Q: The starting design is an 81-residue minibinder, and its target is a CSD domain-containing protein from Kutzneria.

Target: MAEGTVTWWHGGKGYGFVCPDGGGPDLTVYFTQLRDGLTKLVQGDRVSYELVTTSKGPLVVNVRTAVDHERK

Starting binder: MSREEIIERIKKAVREEVEGGEKVIREIEKLLEKGLSEEEIFKEALKVMMKHLSMEEIGEVFHKLYDENPKFLEYFAFIFN

Here is the predicted structure of the unmutated complex.
């Protein structure tokens, strides 16, 4: 499980990018991998996610709102 | 997994997650009449869903598919490489 910040989201196409906290290039996130009722992301959002190795490379899955930094 | 099983699982997920998904189900079922591969049939089914369903509805269908069989993640990766 990792955390990162949403850098960009295209609501019409249903994908965007997340910048990992640990560094490295931005990761592509598709709307089909959003969990907990999420249907879109917003630039600046904090998220948690998992990486799964596929035949086409790593895929971001199980994207959720990161709650450790929010007290609500 | 056979093409028939892929289609049946998708149809059931749509029926359970989408109100009024009968049109989509009929369109997806017709894909079995074509000589499509497992990956092609999944890709074509996604196209049918995108024509008729919201991204929210499609997401719920895919979550059900992924939870039941993670091989659907491989099919998805071929579409959005």
């Amino acid at each position: 499980m990792a955390e990162g910040t949403v850098t960009w989201w295209h609501g019409g196409k249903g994908y965007g990018f997340v910048c990992p906290d640990g560094g490295g290039p931005d990761l592509t996130v598709y709307f089909t991998q959003l969990r907990d009722g999420l249907t879109k992301l917003v630039q600046g959002d904090r998220v948690s996610y998992e990486l799964v190795t596929t035949s086409k490379g790593p895929l971001v899955v199980n994207v959720r709102t990161a709650v450790d930094h929010e007290r609500k | 997994m056979s093409r028939e099983e892929i289609i049946e699982r998708i149809k059931k997920a749509v029926r359970e997650e989408v109100e009024g998904g009968e049109k989509v189900i009929r369109e997806i079922e017709k894909l079995l009449e074509k000589g499509l591969s497992e990956e092609e049939i999944f890709k074509e089914a996604l196209k049918v869903m995108m024509k008729h369903l919201s991204m929210e509805e499609i997401g719920e269908v895919f979550h059900k598919l992924y939870d039941e069989n993670p091989k659907f993640l491989e099919y998805f990766a071929f579409i959005f490489n």

How does the binder sit?

A: It has no reliable predicted placement. All structures and binding outcomes here are computed from modelled interfaces, not measured.

Q: F62Y/E74S/F78Q changes binder helices 4 and 5, where the old residues have no established contacts. Is binding impaired?

A: Yes, it's predicted to be impaired. This variant has no settled placement either, so contacts can't explain why. The start remains the running best.

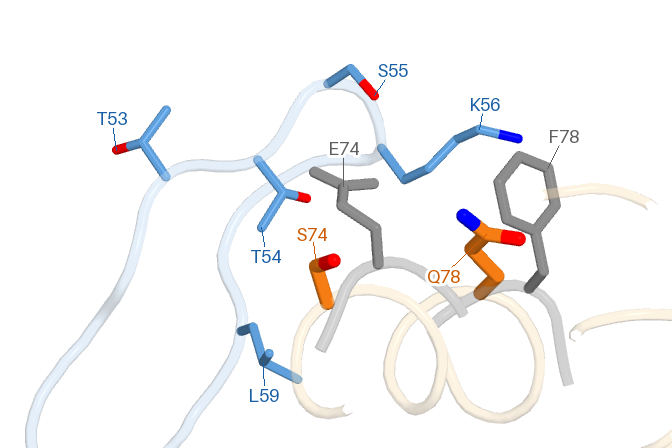
E74S and F78Q near target Thr54, Ser55 and Lys56, with old side chains gray, new ones orange and target residues blue. Each close-up shows one of several predicted models, with close polar atoms joined by dashes; the description keeps to bonds found in a majority of the models.

Q: G59N/L73Y/N81Q alters helix 4, helix 5 and the tail, again with no known contacts. Is it an improvement over the running best?

A: Yes, a predicted improvement, and all three swaps carry forward. The binder now docks: Asn59 hydrogen-bonds to the backbone of target Phe31 and Leu38, Tyr73 rests on target Val52, Leu59 and Val61, and Gln81 grazes target Lys56. Asparagine may supply an anchor that glycine lacks, though no swap is tested alone.

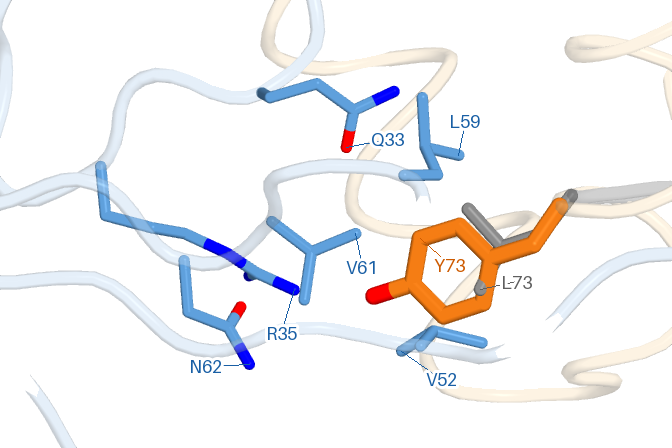
L73Y beside target Val52, Leu59 and Val61.

Q: Binder Glu74, in helix 5, lies against target Thr54 and Ser55, hydrogen-bonding to the serine's backbone and side chain. Does E74L reduce affinity?

A: Yes, predicted affinity falls sharply, and the docking becomes uncertain. Leucine's side chain can't accept hydrogen bonds, which probably releases this polar target loop.

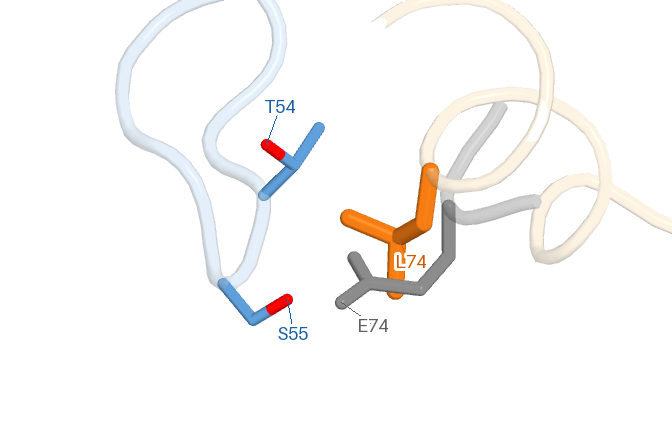
E74L, overlaid on the earlier design's pose, beside target Thr54 and Ser55.

Q: In helix 4, Glu56 touches target Thr39, Ile58 meets target Phe31, and His63 bonds to target Leu34's backbone while leaning on target Arg35. Would E56S/I58Y/H63A bind weaker than the running best, or stronger?

A: Much weaker, by prediction, with no dependable placement. Alanine forfeits the hydrogen bond and tyrosine may crowd target Phe31, but the effects can't be separated.

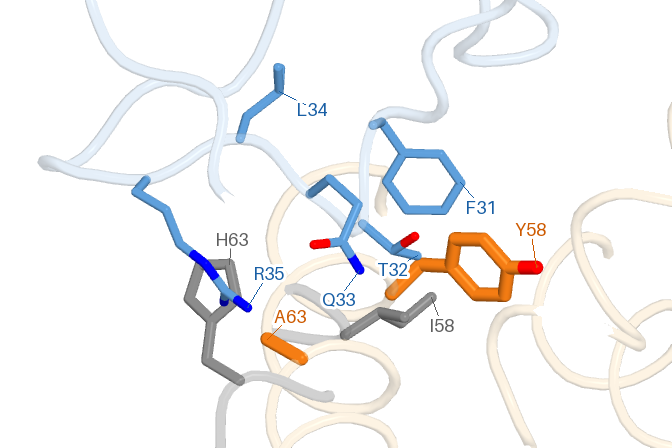
H63A and I58Y near target Phe31, Leu34 and Arg35.

Q: H63N/Y66V/Y73I replaces that same histidine, Tyr66 of helix 4, which hydrogen-bonds to target Gln33, and Tyr73 on the target's hydrophobic patch. Is it expected to be affinity-enhancing or affinity-reducing?

A: Expected to be strongly reducing, with no clear docking. Valine can't make tyrosine's hydrogen bond, and beta-branched valine and isoleucine may suit these helices poorly.

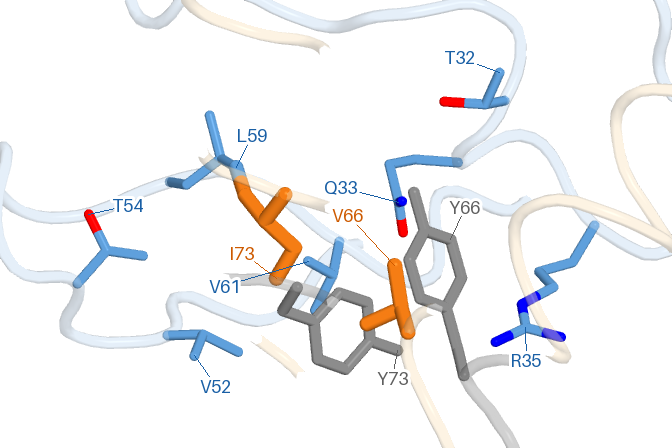
Y73I and Y66V near target Gln33, Leu59 and Val61.

Q: Y73R changes only the binder tyrosine resting on target Val52, Leu59 and Val61. Does it improve binding?

A: No, it makes predicted binding far worse and leaves the placement unresolved. A charged group probably fits badly on those nonpolar side chains, especially with target Arg35 nearby.

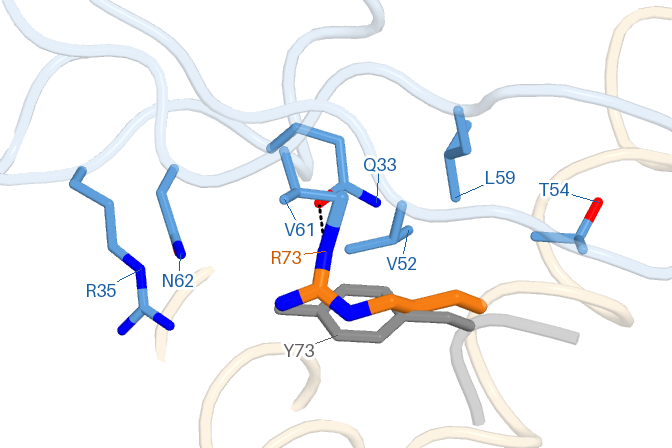
Y73R near target Arg35, Val52, Leu59 and Val61.

Q: Along helix 4, binder Met55, Glu56 and Tyr66 contact target Phe31, Thr39 and Gln33, respectively. Is binding impaired by M55L/E56R/Y66D?

A: Yes, severely impaired in the prediction, and no firm interface emerges. Aspartate may be too short to stand in for tyrosine, though the other swaps could contribute.

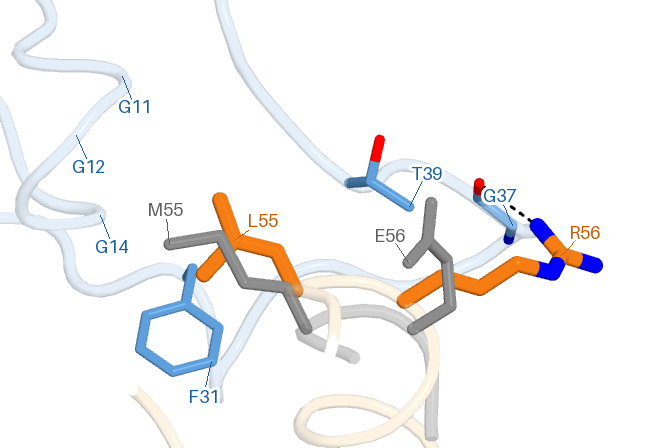
M55L and E56R near target Phe31 and Thr39.

Q: Y66T/E74T/Q81D replaces the binder's hydrogen-bond partners for target Gln33 and Ser55, plus the tail residue grazing target Lys56. Does it reduce affinity relative to the running best?

A: Yes, computed affinity drops steeply, and the binder has no clear seat. The short threonines plausibly fail to reach either partner.

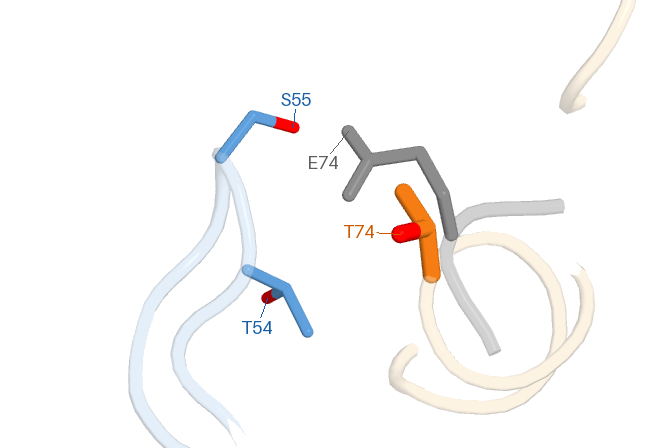
E74T beside target Thr54 and Ser55.

Q: H63N alone replaces the binder histidine that bonds to target Leu34's backbone and touches target Arg35. Is this variant an improvement over the running best?

A: Yes, a large predicted improvement, and it becomes the running best. Asn63 keeps both contacts and adds a hydrogen bond to target Arg35, probably because its amide can donate and accept at once. Binder Phe76 also gains contact with target Gln33, while Tyr73 leaves target Val52. This suggests that H63N/Y66V/Y73I suffers from one or both of its other swaps.

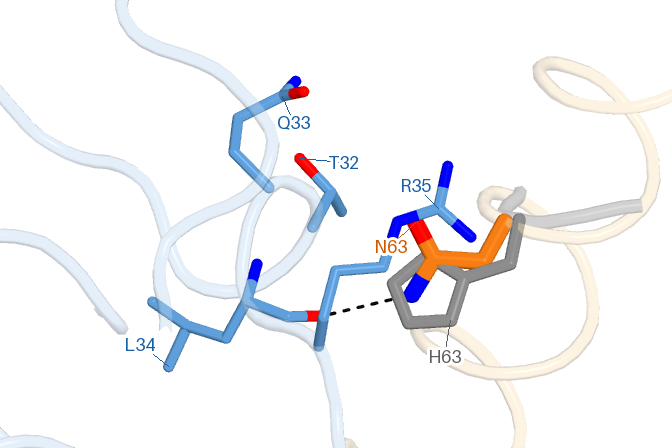
H63N beside target Leu34 and Arg35.

Q: Binder Glu74 holds target Ser55, Ala77 in helix 5 sits against target Thr54 and Lys56, and Gln81 now rests on that lysine. Would E74D/A77Q/Q81I bind weaker or stronger?

A: Far weaker is the prediction, without a trustworthy placement. Aspartate keeps the charge but shortens the reach, and glutamine may overfill alanine's space.

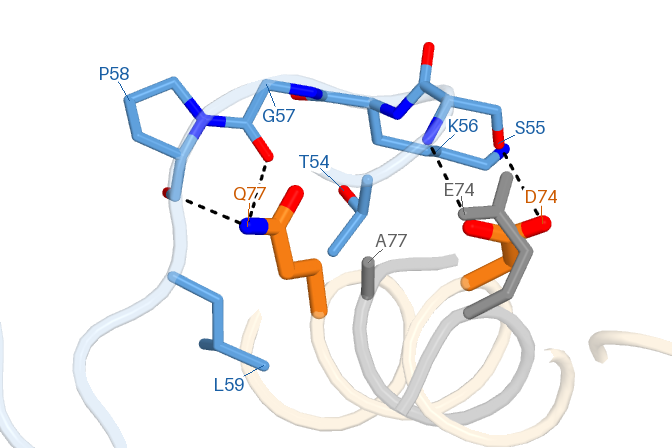
A77Q and E74D near target Thr54, Ser55 and Lys56.

Q: Met50 in binder helix 3 brushes target Phe31, Phe62 covers target Thr32, and Asn63 bonds to target Leu34 and Arg35. Is M50R/F62H/N63R expected to enhance or reduce affinity?

A: Expected to reduce it greatly, with the docking in doubt. Arginine at binder position 63 may repel target Arg35, and the other swaps make hydrophobic contact points more polar.

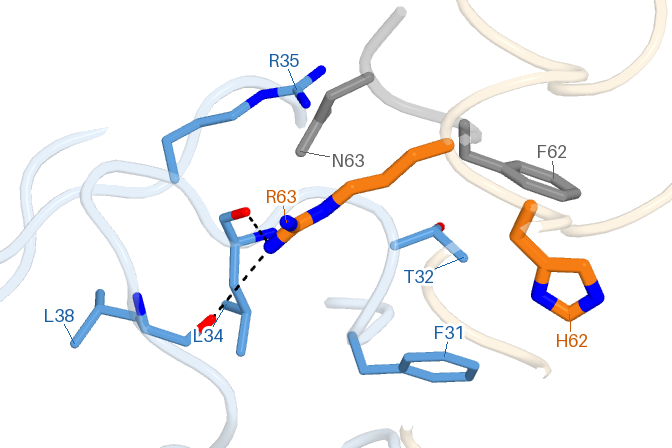
N63R and F62H near target Thr32, Leu34 and Arg35.

Q: Binder Pro70, in helix 5, makes no consistent target contact. Does P70K improve binding?

A: No, modelled binding is much worse. Lysine makes no consistent contact either, so the contacts don't explain it. Proline might help set the helix's position.

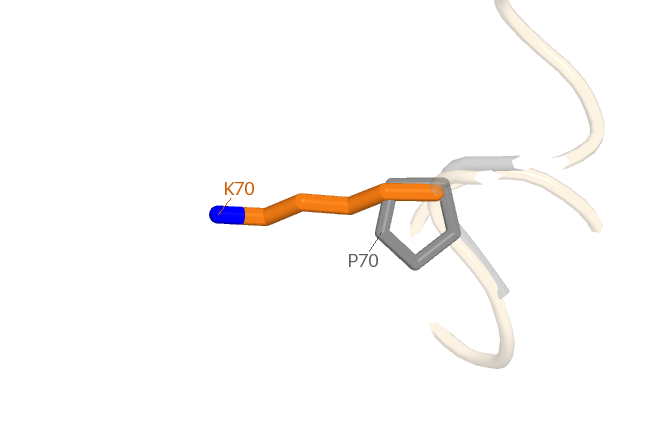
P70K, with no target residue close enough to draw.

Q: Binder Tyr66 bonds to target Gln33, neighboring Asp67 forms a salt bridge with target Arg35, and Phe80 in helix 5 meets target Tyr30. Is binding impaired by Y66V/D67A/F80M?

A: Yes, it's predicted to be heavily impaired, with no settled arrangement. A hydrogen-bonding group, a charge and an aromatic pairing go together, and any could matter.

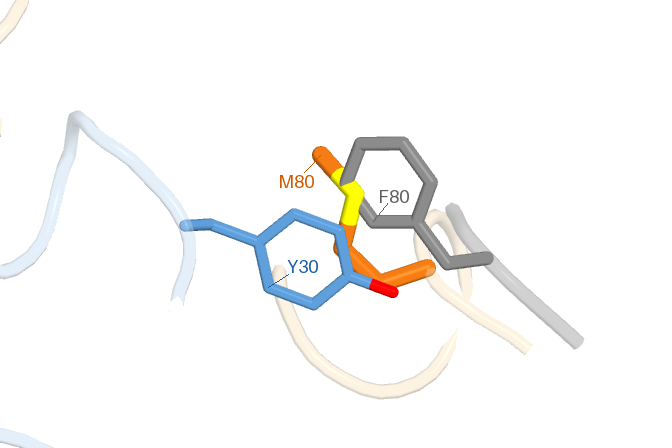
F80M beside target Tyr30.

Q: F62L/N63Q/A77G changes the binder residues facing target Thr32, the Leu34 and Arg35 pair, and the Thr54 and Lys56 pair. Is it an improvement over the running best?

A: No, it's a large predicted step backward, although it still docks. Leu62 keeps target Thr32. Gln63 keeps the backbone bond but loses the hydrogen bond to target Arg35, and Gly77 only skims target Tyr30, Gln33 and Leu59. Binder Asn59 trades the backbones of target Phe31 and Leu34 for that of Leu38, and Tyr73 leaves target Leu59. The binder seems to shift, and new contacts, a salt bridge from Glu39 to target Lys56 and Met55 against target Thr39, apparently don't compensate.

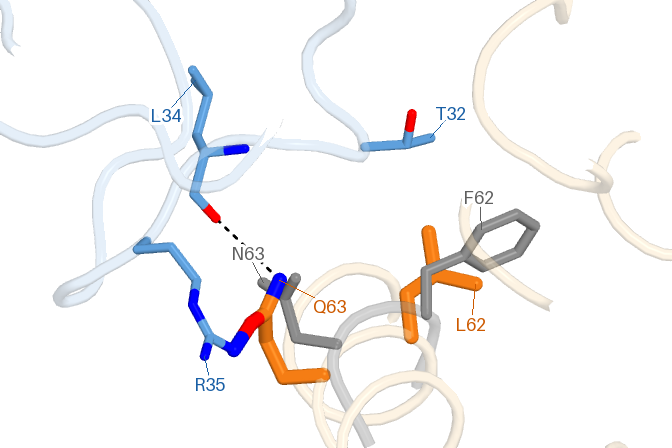
N63Q and F62L near target Thr32, Leu34 and Arg35.

Q: Binder Phe62 covers target Thr32, Asp67 pairs with target Arg35, and Phe78 in helix 5 lies along target Lys56. Does F62I/D67S/F78Y reduce affinity?

A: Yes, predicted affinity decreases greatly, and the placement is unreliable. Losing the salt bridge is a plausible cause, shared with the D67A variant, but neither isolates it.

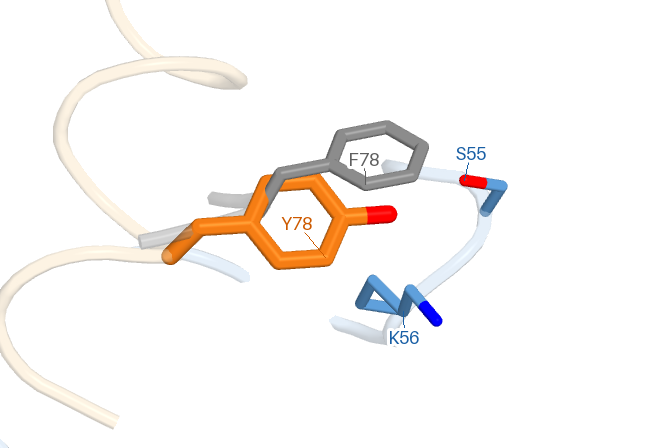
F78Y beside target Ser55 and Lys56.

Q: Leu46 in binder helix 3 has no regular target contact, Glu56 touches target Thr39, and Tyr73 rests on target Leu59 and Val61. Would L46F/E56K/Y73L bind weaker or stronger?

A: Stronger, by prediction, and these swaps are kept. Phe46 lightly meets target Thr32, while binder Lys56 and Leu73 retain their predecessors' partners. Such small contact changes don't clearly explain the gain. Leu73 restores the starting residue, hinting that the earlier gain from G59N/L73Y/N81Q owes more to Asn59 or Gln81.

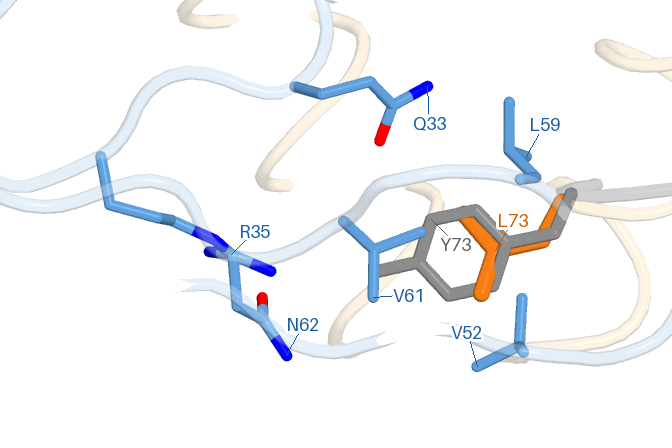
Y73L near target Val52, Leu59 and Val61.

Q: Which design is best overall?

A: That one, carrying L46F/E56K/G59N/H63N/N81Q relative to the start. It is predicted to bind far better, with a confidently modelled interface.

Final binder: MSREEIIERIKKAVREEVEGGEKVIREIEKLLEKGLSEEEIFKEAFKVMMKHLSMKEINEVFNKLYDENPKFLEYFAFIFQ

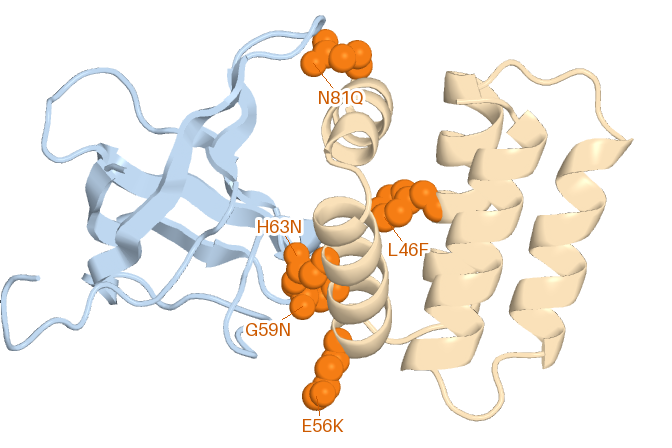
The final complex, with the target pale blue, the binder pale orange and side chains that differ from the start as orange spheres.

Q: What does this target want from a binder?

A: The predictions favor well-sized polar side chains surrounded by hydrophobic packing. On helix 4, Asn59 and Asn63 offer short amides to the target backbone at Phe31 and Leu34. Asn63 and acidic Asp67 engage target Arg35, and Tyr66 bonds to target Gln33. Nonpolar Met50, Met55 and Ile58 gather around target Phe31, with Phe62 on target Thr32.

On helix 5, they favor leucine or tyrosine at 73 against target Leu59 and Val61, glutamate at 74 for target Ser55, and compact Ala77. Aromatic Phe76 and Phe80 meet target Tyr30, and Phe78 meets target Lys56.

Single swaps give the firmest advice: prefer asparagine to histidine at binder position 63, keep Glu74 and Pro70, and avoid arginine at 73. Combined swaps suggest, less surely, avoiding small replacements for Tyr66, loss of Asp67's charge, and resizing Ala77.